# Side-chain replacements in a nanobody against a bacterial Sel1 repeat protein

The starting design was a 118-residue nanobody (VHH), modelled against a mostly helical surface of a bacterial Sel1 repeat family protein.

Target sequence: MNFEEFKTSLSLQRPPENISAYLKALWFAGKDDWESSHHTAQDIHDKSGSWIHAYLHREEGDTFNANYWYNKAARRMPGYSVQQEWEEIVKELLDTGC

Starting nanobody: EVQLVESGGGLVQPGGSLTLSCAASGFTGTIDAMAWYRQAPGKKRELVAGINRGGGTKYMDSVKGRFTISRDNAKNSVYLQMNSLRAEDTAVYYCAARLSDSYYDFYWGQGTLVTVSS

Predicted complex (target, then binder):
């Protein structure tokens, strides 16, 4: 699945069945379903899960909480938009086969 | 179970002061960060002030210079001294705590109401 196919899948009612939990979290975020995205991301206990988690708190405007998760992901909070970060995470996950 | 108990809310006139207190109990590890959030009617919950274990603090812009957060690590307690209160500070204030090295977000108290009205 490439990035354009992933974006097109946001028109579906449910996430594609053949994608990782990482991509499911980003799919829910792309649907503006913060609760489902957050629930999925918090169960992923690695740097990629922490990055998604950080993004979600930044997107909701809680930079205090977001900074904890960026540190856990070994990253810094970006200076660019939340939409650009969503795309970056999705592209990186697709490129690594996650 | 981790439990957070807030106290100190109430009705106060504009320009007045209140101190909020929160004690955490029932945890099996070290508390990394404690914070106060608030939610006014029709608004999203927002950070008021946060304090990490090392004493570093963060404040929302509208409360800087008026509010002071502090913590007592021995009692696992956090305090919010609120001075020069304004009508816009009226909200339910929630205590929050996060365990060190956790993959989970904050534990939350039930909240304490602060009303600033003449």
């Amino acid at each position: 699945m490439n990035f354009e196919e992933f974006k097109t899948s946001l028109s579906l009612q449910r996430p594609p069945e053949n994608i990782s939990a990482y991509l499911k979290a980003l799919w829910f975020a792309g649907k503006d379903d913060w609760e489902s995205s957050h629930h999925t991301a918090q169960d992923i206990h690695d740097k990629s899960g922490s990055w998604i988690h950080a993004y979600l708190h930044r997107e909701e405007g809680d930079t205090f909480n977001a900074n904890y998760w960026y540190n856990k992901a070994a990253r810094r909070m970006p200076g660019y938009s939340v939409q650009q970060e969503w795309e970056e995470i999705v592209k990186e996950l697709l490129d690594t086969g996650c | 179970e981790v439990q957070l108990v807030e106290s100190g809310g109430g009705l106060v006139q504009p320009g007045g002061s209140l101190t909020l207190s929160c004690a955490a109990s029932g945890f099996t590890g070290t508390i990394d960060a404690m914070a106060w959030y608030r939610q006014a009617p029709g608004k999203k919950r927002e950070l008021v002030a946060g304090i990490n274990r090392g004493g570093g603090t963060k404040y929302m812009d509208s409360v800087k210079g008026r509010f002071t957060i502090s913590r007592d690590n021995a009692k696992n307690s956090v305090y919010l001294q609120m001075n020069s209160l304004r009508a816009e500070d009226t909200a339910v204030y929630y205590c929050a705590a996060r365990l060190s090295d956790s993959y989970y977000d904050f534990y939350w108290g039930q909240g304490t109401l602060v009303t600033v009205s003449s």

Residues are numbered sequentially along each chain, not by an antibody scheme. Binder A33, L47 and K58 gathered around target F64, while framework Y37 hydrogen-bonded to target D62. CDR3 supplied the rest of the interface, including hydrogen bonds from R98 to target N65 and from D105 to target H38, H53, H57, N65 and W69, and a salt bridge from D101 to target K72.

All structures and binding outcomes here are computer predictions, not measurements. Each candidate was built from and compared with the best design so far, called the template.

## 1. G56S

For binding the target, G56S was predicted to be strongly detrimental. Binder G56, in CDR2, had no stable target contact, yet the serine variant could not be placed reliably. The contacts do not explain this, though the loop may need glycine's backbone freedom.

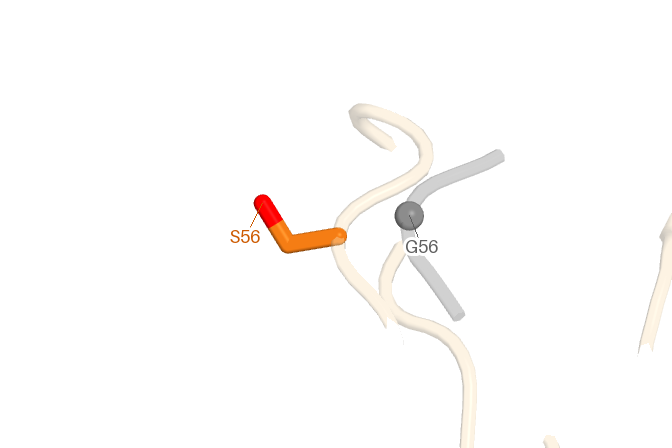
G56S, with no target residue near enough to draw; close-ups show old side chains in gray, new ones in orange and target residues in blue. The close-ups each come from a single predicted structure, whose polar contacts are dashed; the description keeps to bonds found in a majority of the models.

## 2. Y104Q

The Y104Q variant was the stronger predicted binder and became the template. The CDR3 tyrosine had only grazed target Q42, H45 and W69, and glutamine kept just a faint contact with W69. No new interaction accounted for the gain; perhaps a smaller polar group suited this little-used position.

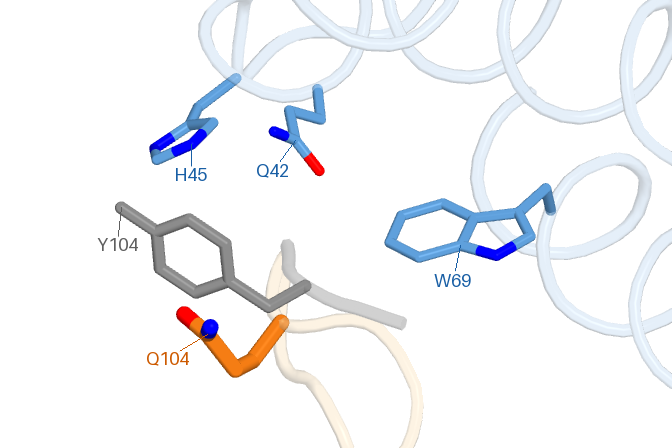
Y104Q beside target Q42, H45 and W69.

## 3. M34Y, S102Y and Y103H

With M34Y, S102Y and Y103H, predicted affinity declined sharply. In the template, CDR1 M34 had brushed target F64, and S102 had made a backbone hydrogen bond with target Y68. Binder Y103 had bonded to the backbone of target H45 and rested against H45, D46 and K72. The candidate had no dependable binding mode, and no single replacement could be blamed.

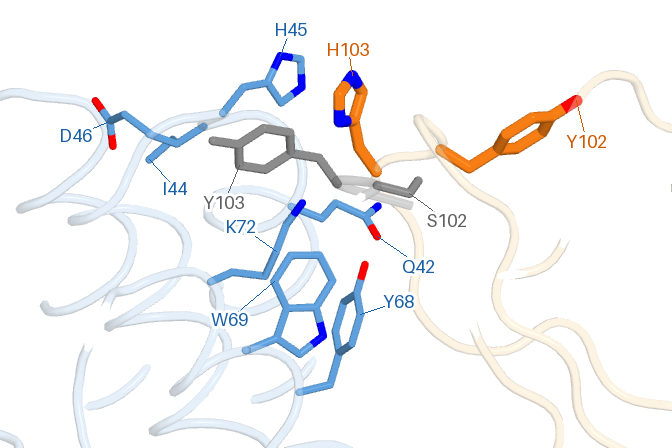
S102Y and Y103H near target H45, D46, Y68 and K72.

## 4. R98H

The binder with R98H was a stronger predicted hit than the template and replaced it. At this CDR3 position, histidine kept arginine's hydrogen bond to target N65 and its contact with Y68, and added packing against W69. A compact polar ring plausibly suits these aromatic neighbours. Elsewhere, binder D32 gained packing and a hydrogen bond with target Y68, and binder A35 met target F64, while S102 lost its backbone bond to Y68.

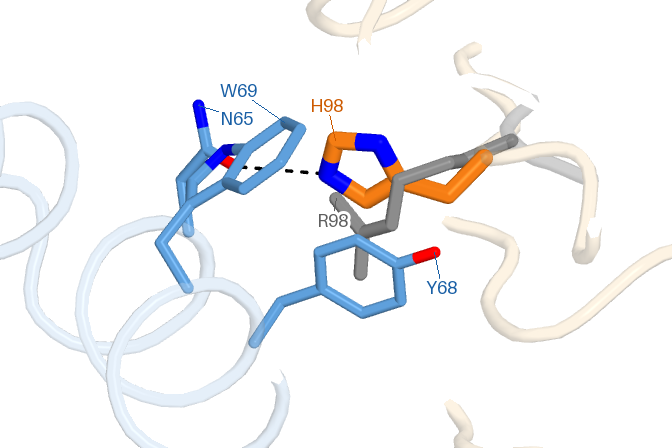
R98H among target N65, Y68 and W69.

## 5. D32E, S102D and F106Y

The form carrying D32E, S102D and F106Y performed better than the template in the model, and all three replacements were carried forward. In CDR1, E32 still lay against target Y68 but lacked aspartate's hydrogen bond. In CDR3, D102 made backbone hydrogen bonds with target Y68 and K72, where serine had only skimmed W69 and K72. Binder Y106 kept phenylalanine's packing with target N65 but not F64.

Binder Y103 also gained contact with target D46, while D105 lost contacts with target H38, Q42 and H57. This candidate alone could not show which replacement produced the gain.

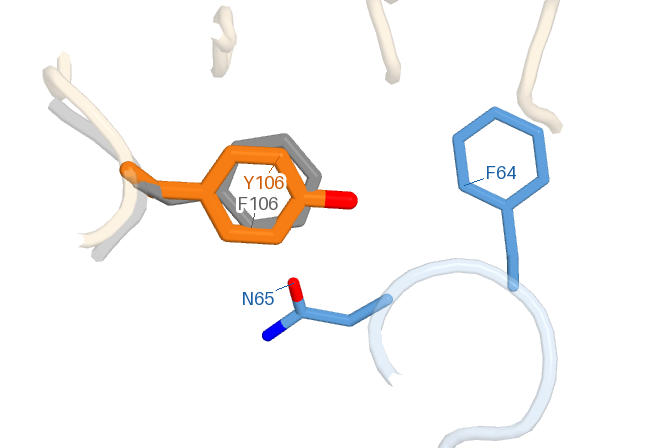
F106Y beside target F64 and N65.

## 6. Y106K

Y106K was highly detrimental to predicted binding. Lysine stayed against target N65 and added a salt bridge with D62. However, binder D102 lost its backbone bond to target Y68, and D105 exchanged its bond to target H53 for contacts with H38 and H57. The new charge pair apparently did not compensate for an aromatic ring that may help position CDR3.

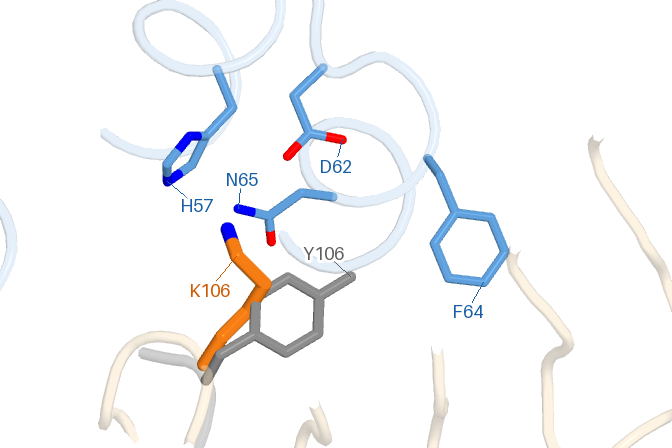
Y106K with target H57, D62, F64 and N65.

## 7. E32A, D102M and Y103K

The variant combining E32A, D102M and Y103K was by far the weaker predicted binder. The replaced residues had supplied packing against target Y68 (E32), backbone bonds with Y68 and K72 (D102), and packing against H45 and D46 (Y103). No reliable complex emerged. Removing two acids and adding a lysine may be unfavourable near target K72, but the effects were not separated.

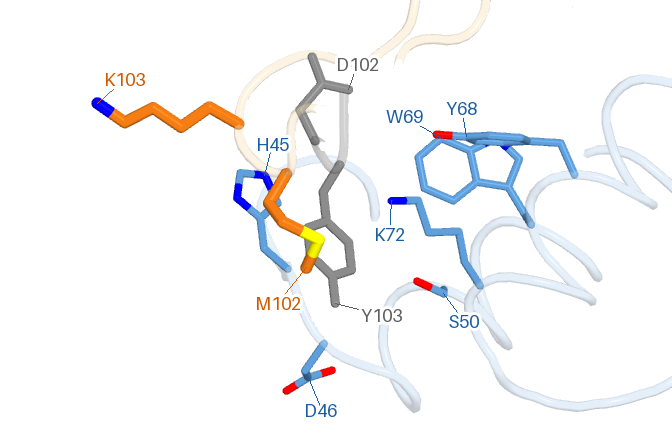
D102M and Y103K, laid onto the template's pose, near target H45, D46, Y68 and K72.

## 8. H98G

For H98G, computed affinity fell steeply. Glycine removed the side chain that had bonded to target N65 and nestled against Y68 and W69, and the model found no convincing placement. This suggested that H98 anchored CDR3.

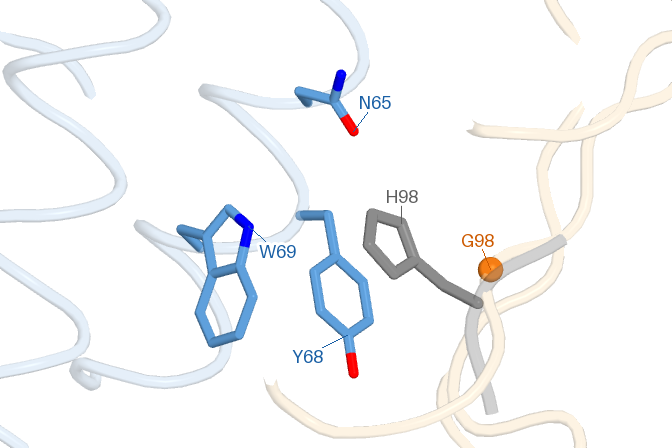
H98G facing target N65, Y68 and W69.

## 9. Y103M

The binder with Y103M was a much weaker predicted hit than the template. Tyrosine had lain against target H45 and D46. Methionine kept the H45 contact and added a backbone hydrogen bond there, but no longer packed against D46. A flat, rigid ring may cover this target loop better than a flexible chain.

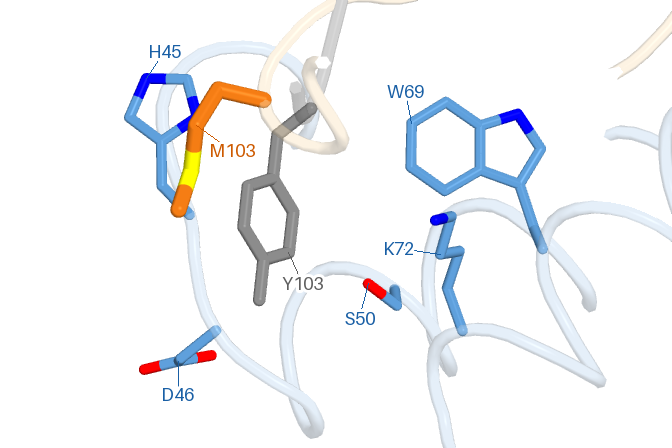
Y103M near target H45, D46, W69 and K72.

## 10. G50N, I51L and Y103W

The form with G50N, I51L and Y103W was predicted to perform far worse than the template. In CDR2, G50 and I51 had both lightly touched target F64; N50 now pressed against it, while L51 made no lasting contact. Binder W103 extended tyrosine's footprint to target W69 and K72. Despite further gains by binder D105 and Y106, K58 lost its contact with target F64 and S100 its backbone bond to target K72. Added bulk may have displaced useful contacts, though the responsible replacement was not isolated.

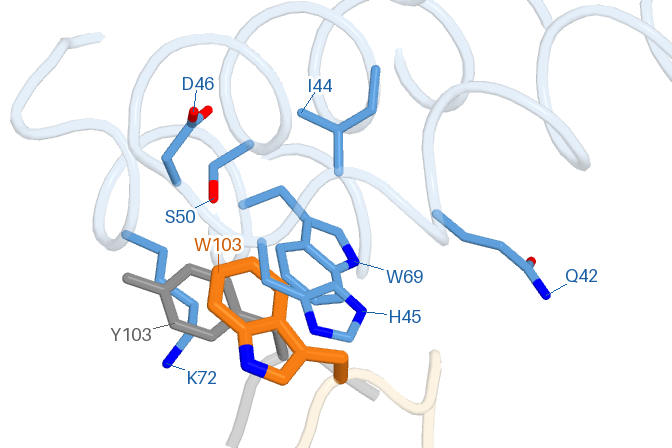
Y103W among target H45, D46, W69 and K72.

## 11. H98F

In terms of modelled binding, H98F was severely detrimental, leaving no trustworthy pose. Phenylalanine offers a ring for target Y68 and W69, but its side chain cannot hydrogen-bond to N65. Arginine and histidine both made that bond, so aromatic character alone appeared insufficient here.

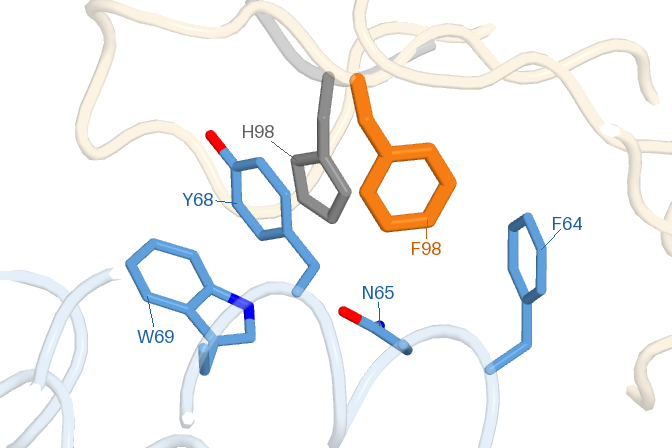
H98F beside target F64, N65, Y68 and W69.

## 12. D105T

The D105T variant was expected to bind far more weakly than the template. The CDR3 aspartate had hydrogen-bonded to target H53, and with threonine the binder's placement became uncertain. A neutral, branched side chain may be a poor substitute for a carboxylate in this histidine-rich patch.

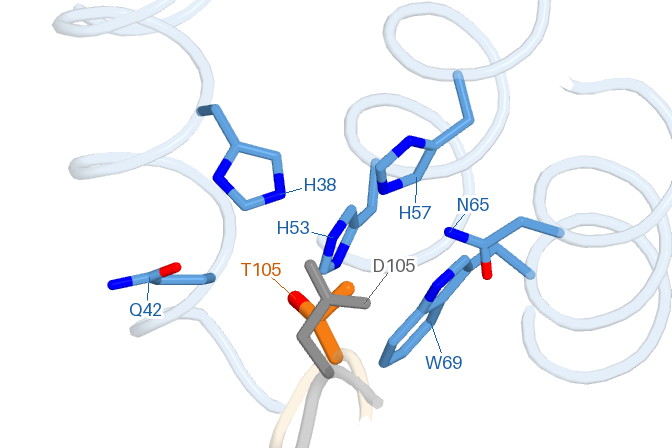
D105T, laid onto the template's pose, near target H38, H53 and H57.

## 13. G50L

With G50L, predicted affinity dropped greatly. Binder G50 had made only glancing contact with target F64, and the leucine variant had no well-defined binding mode. Glycine probably leaves room for the target's ring, a reading consistent with the earlier candidate containing G50N.

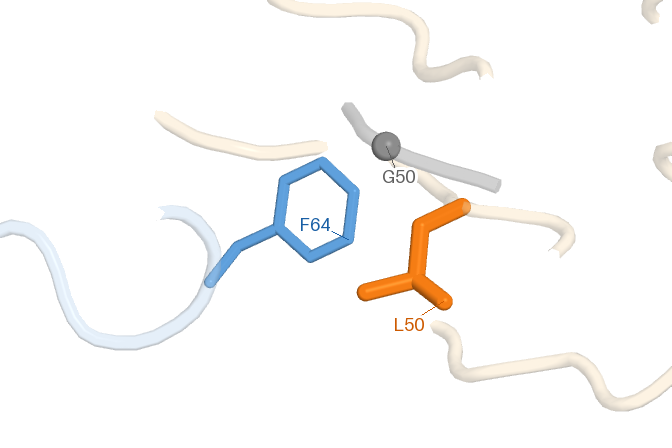
G50L beside target F64.

## 14. A35Y, N52S and D105E

The binder with A35Y, N52S and D105E was a far weaker computed hit than the template and could not be positioned with confidence. Binder A35 had sat against target F64, N52 had brushed it, and D105 had bonded to target H53. Tyrosine could crowd F64 and glutamate could overreach H53, but neither replacement was tested alone.

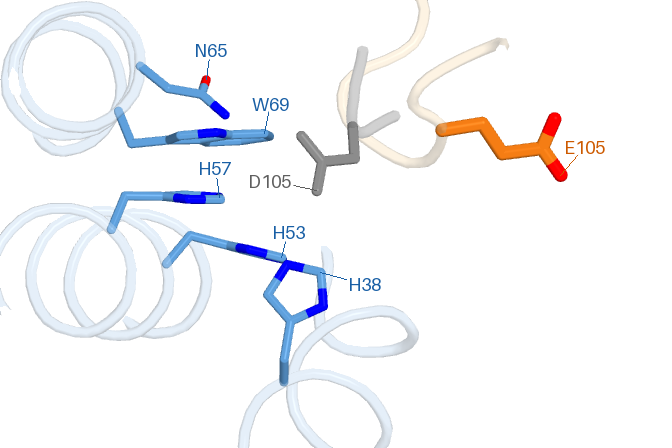
D105E among target H38, H53, H57, N65 and W69.

## 15. D102Q

Against the target, the D102Q form performed much worse than the template in the prediction. Glutamine retained the backbone bonds with target Y68 and K72, although binder S100 lost its own to K72. This small change hardly explains so large a decline. Aspartate's charge may have mattered near K72, even without a modelled salt bridge.

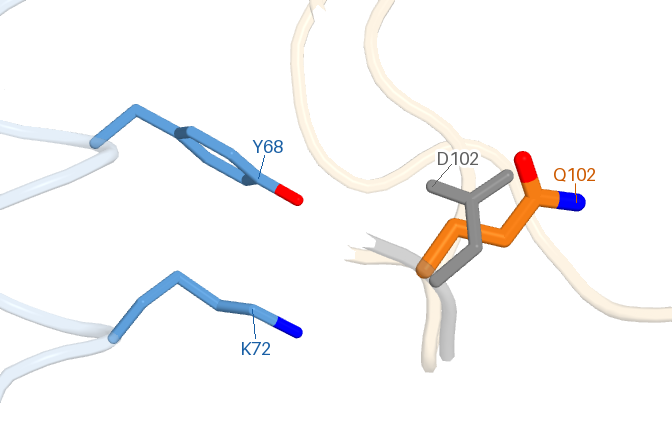
D102Q beside target Y68 and K72.

## 16. D102Y

D102Y was predicted to be very detrimental to binding. The backbone bonds with target Y68 and K72 gave way to marginal contacts. Binder L99 also lost its backbone bond to Y68, and Y103 its packing with target D46, although D105 gained contacts with target H38, H57 and N65. As with glutamine, a larger neutral residue may have unsettled the loop.

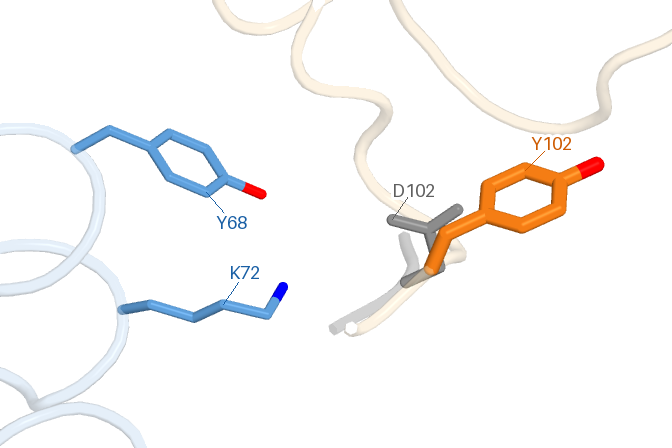
D102Y beside target Y68 and K72.

## The final design and the target's preferences

The best design was candidate 5, carrying D32E, R98H, S102D, Y104Q and F106Y. Its predicted binding was far better than that of the start, and its interface was modelled with confidence.

Final nanobody: EVQLVESGGGLVQPGGSLTLSCAASGFTGTIEAMAWYRQAPGKKRELVAGINRGGGTKYMDSVKGRFTISRDNAKNSVYLQMNSLRAEDTAVYYCAAHLSDDYQDYYWGQGTLVTVSS

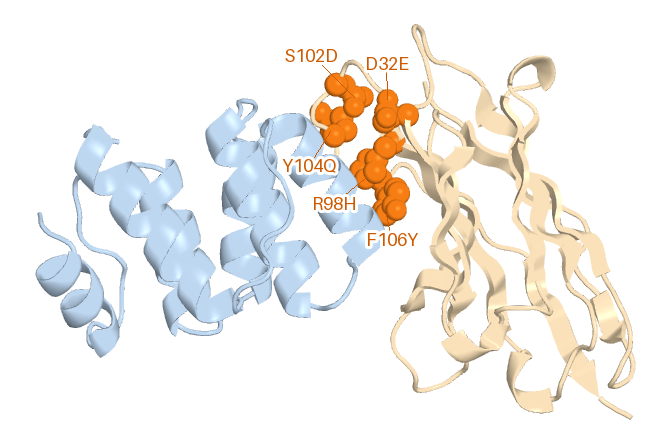
The whole final complex, with the target in pale blue, the binder in pale orange and side chains that differ from the start as orange spheres.

The predictions favoured a binder that cradled target F64 with A33, A35, L47 and K58, left space at G50, and hydrogen-bonded to target D62 through Y37. Around target N65, Y68 and W69, they favoured a hydrogen-bonding ring at binder position 98, with E32 against Y68 and an aromatic residue at 106 against N65. The rest of CDR3 fared best with backbone bonds from L99, S100 and D102 to the target's Y68–K72 stretch, short acids at 102 and 105, tyrosine at 103 against target H45 and D46, and glutamine rather than tyrosine at 104.

The predictions argued against replacing binder G50 or G56, removing hydrogen bonding at 98, neutralising 102 or 105, or putting flexible chains in place of the rings at 103 and 106. An added salt bridge or broader packing did not ensure better predicted binding when other contacts were lost.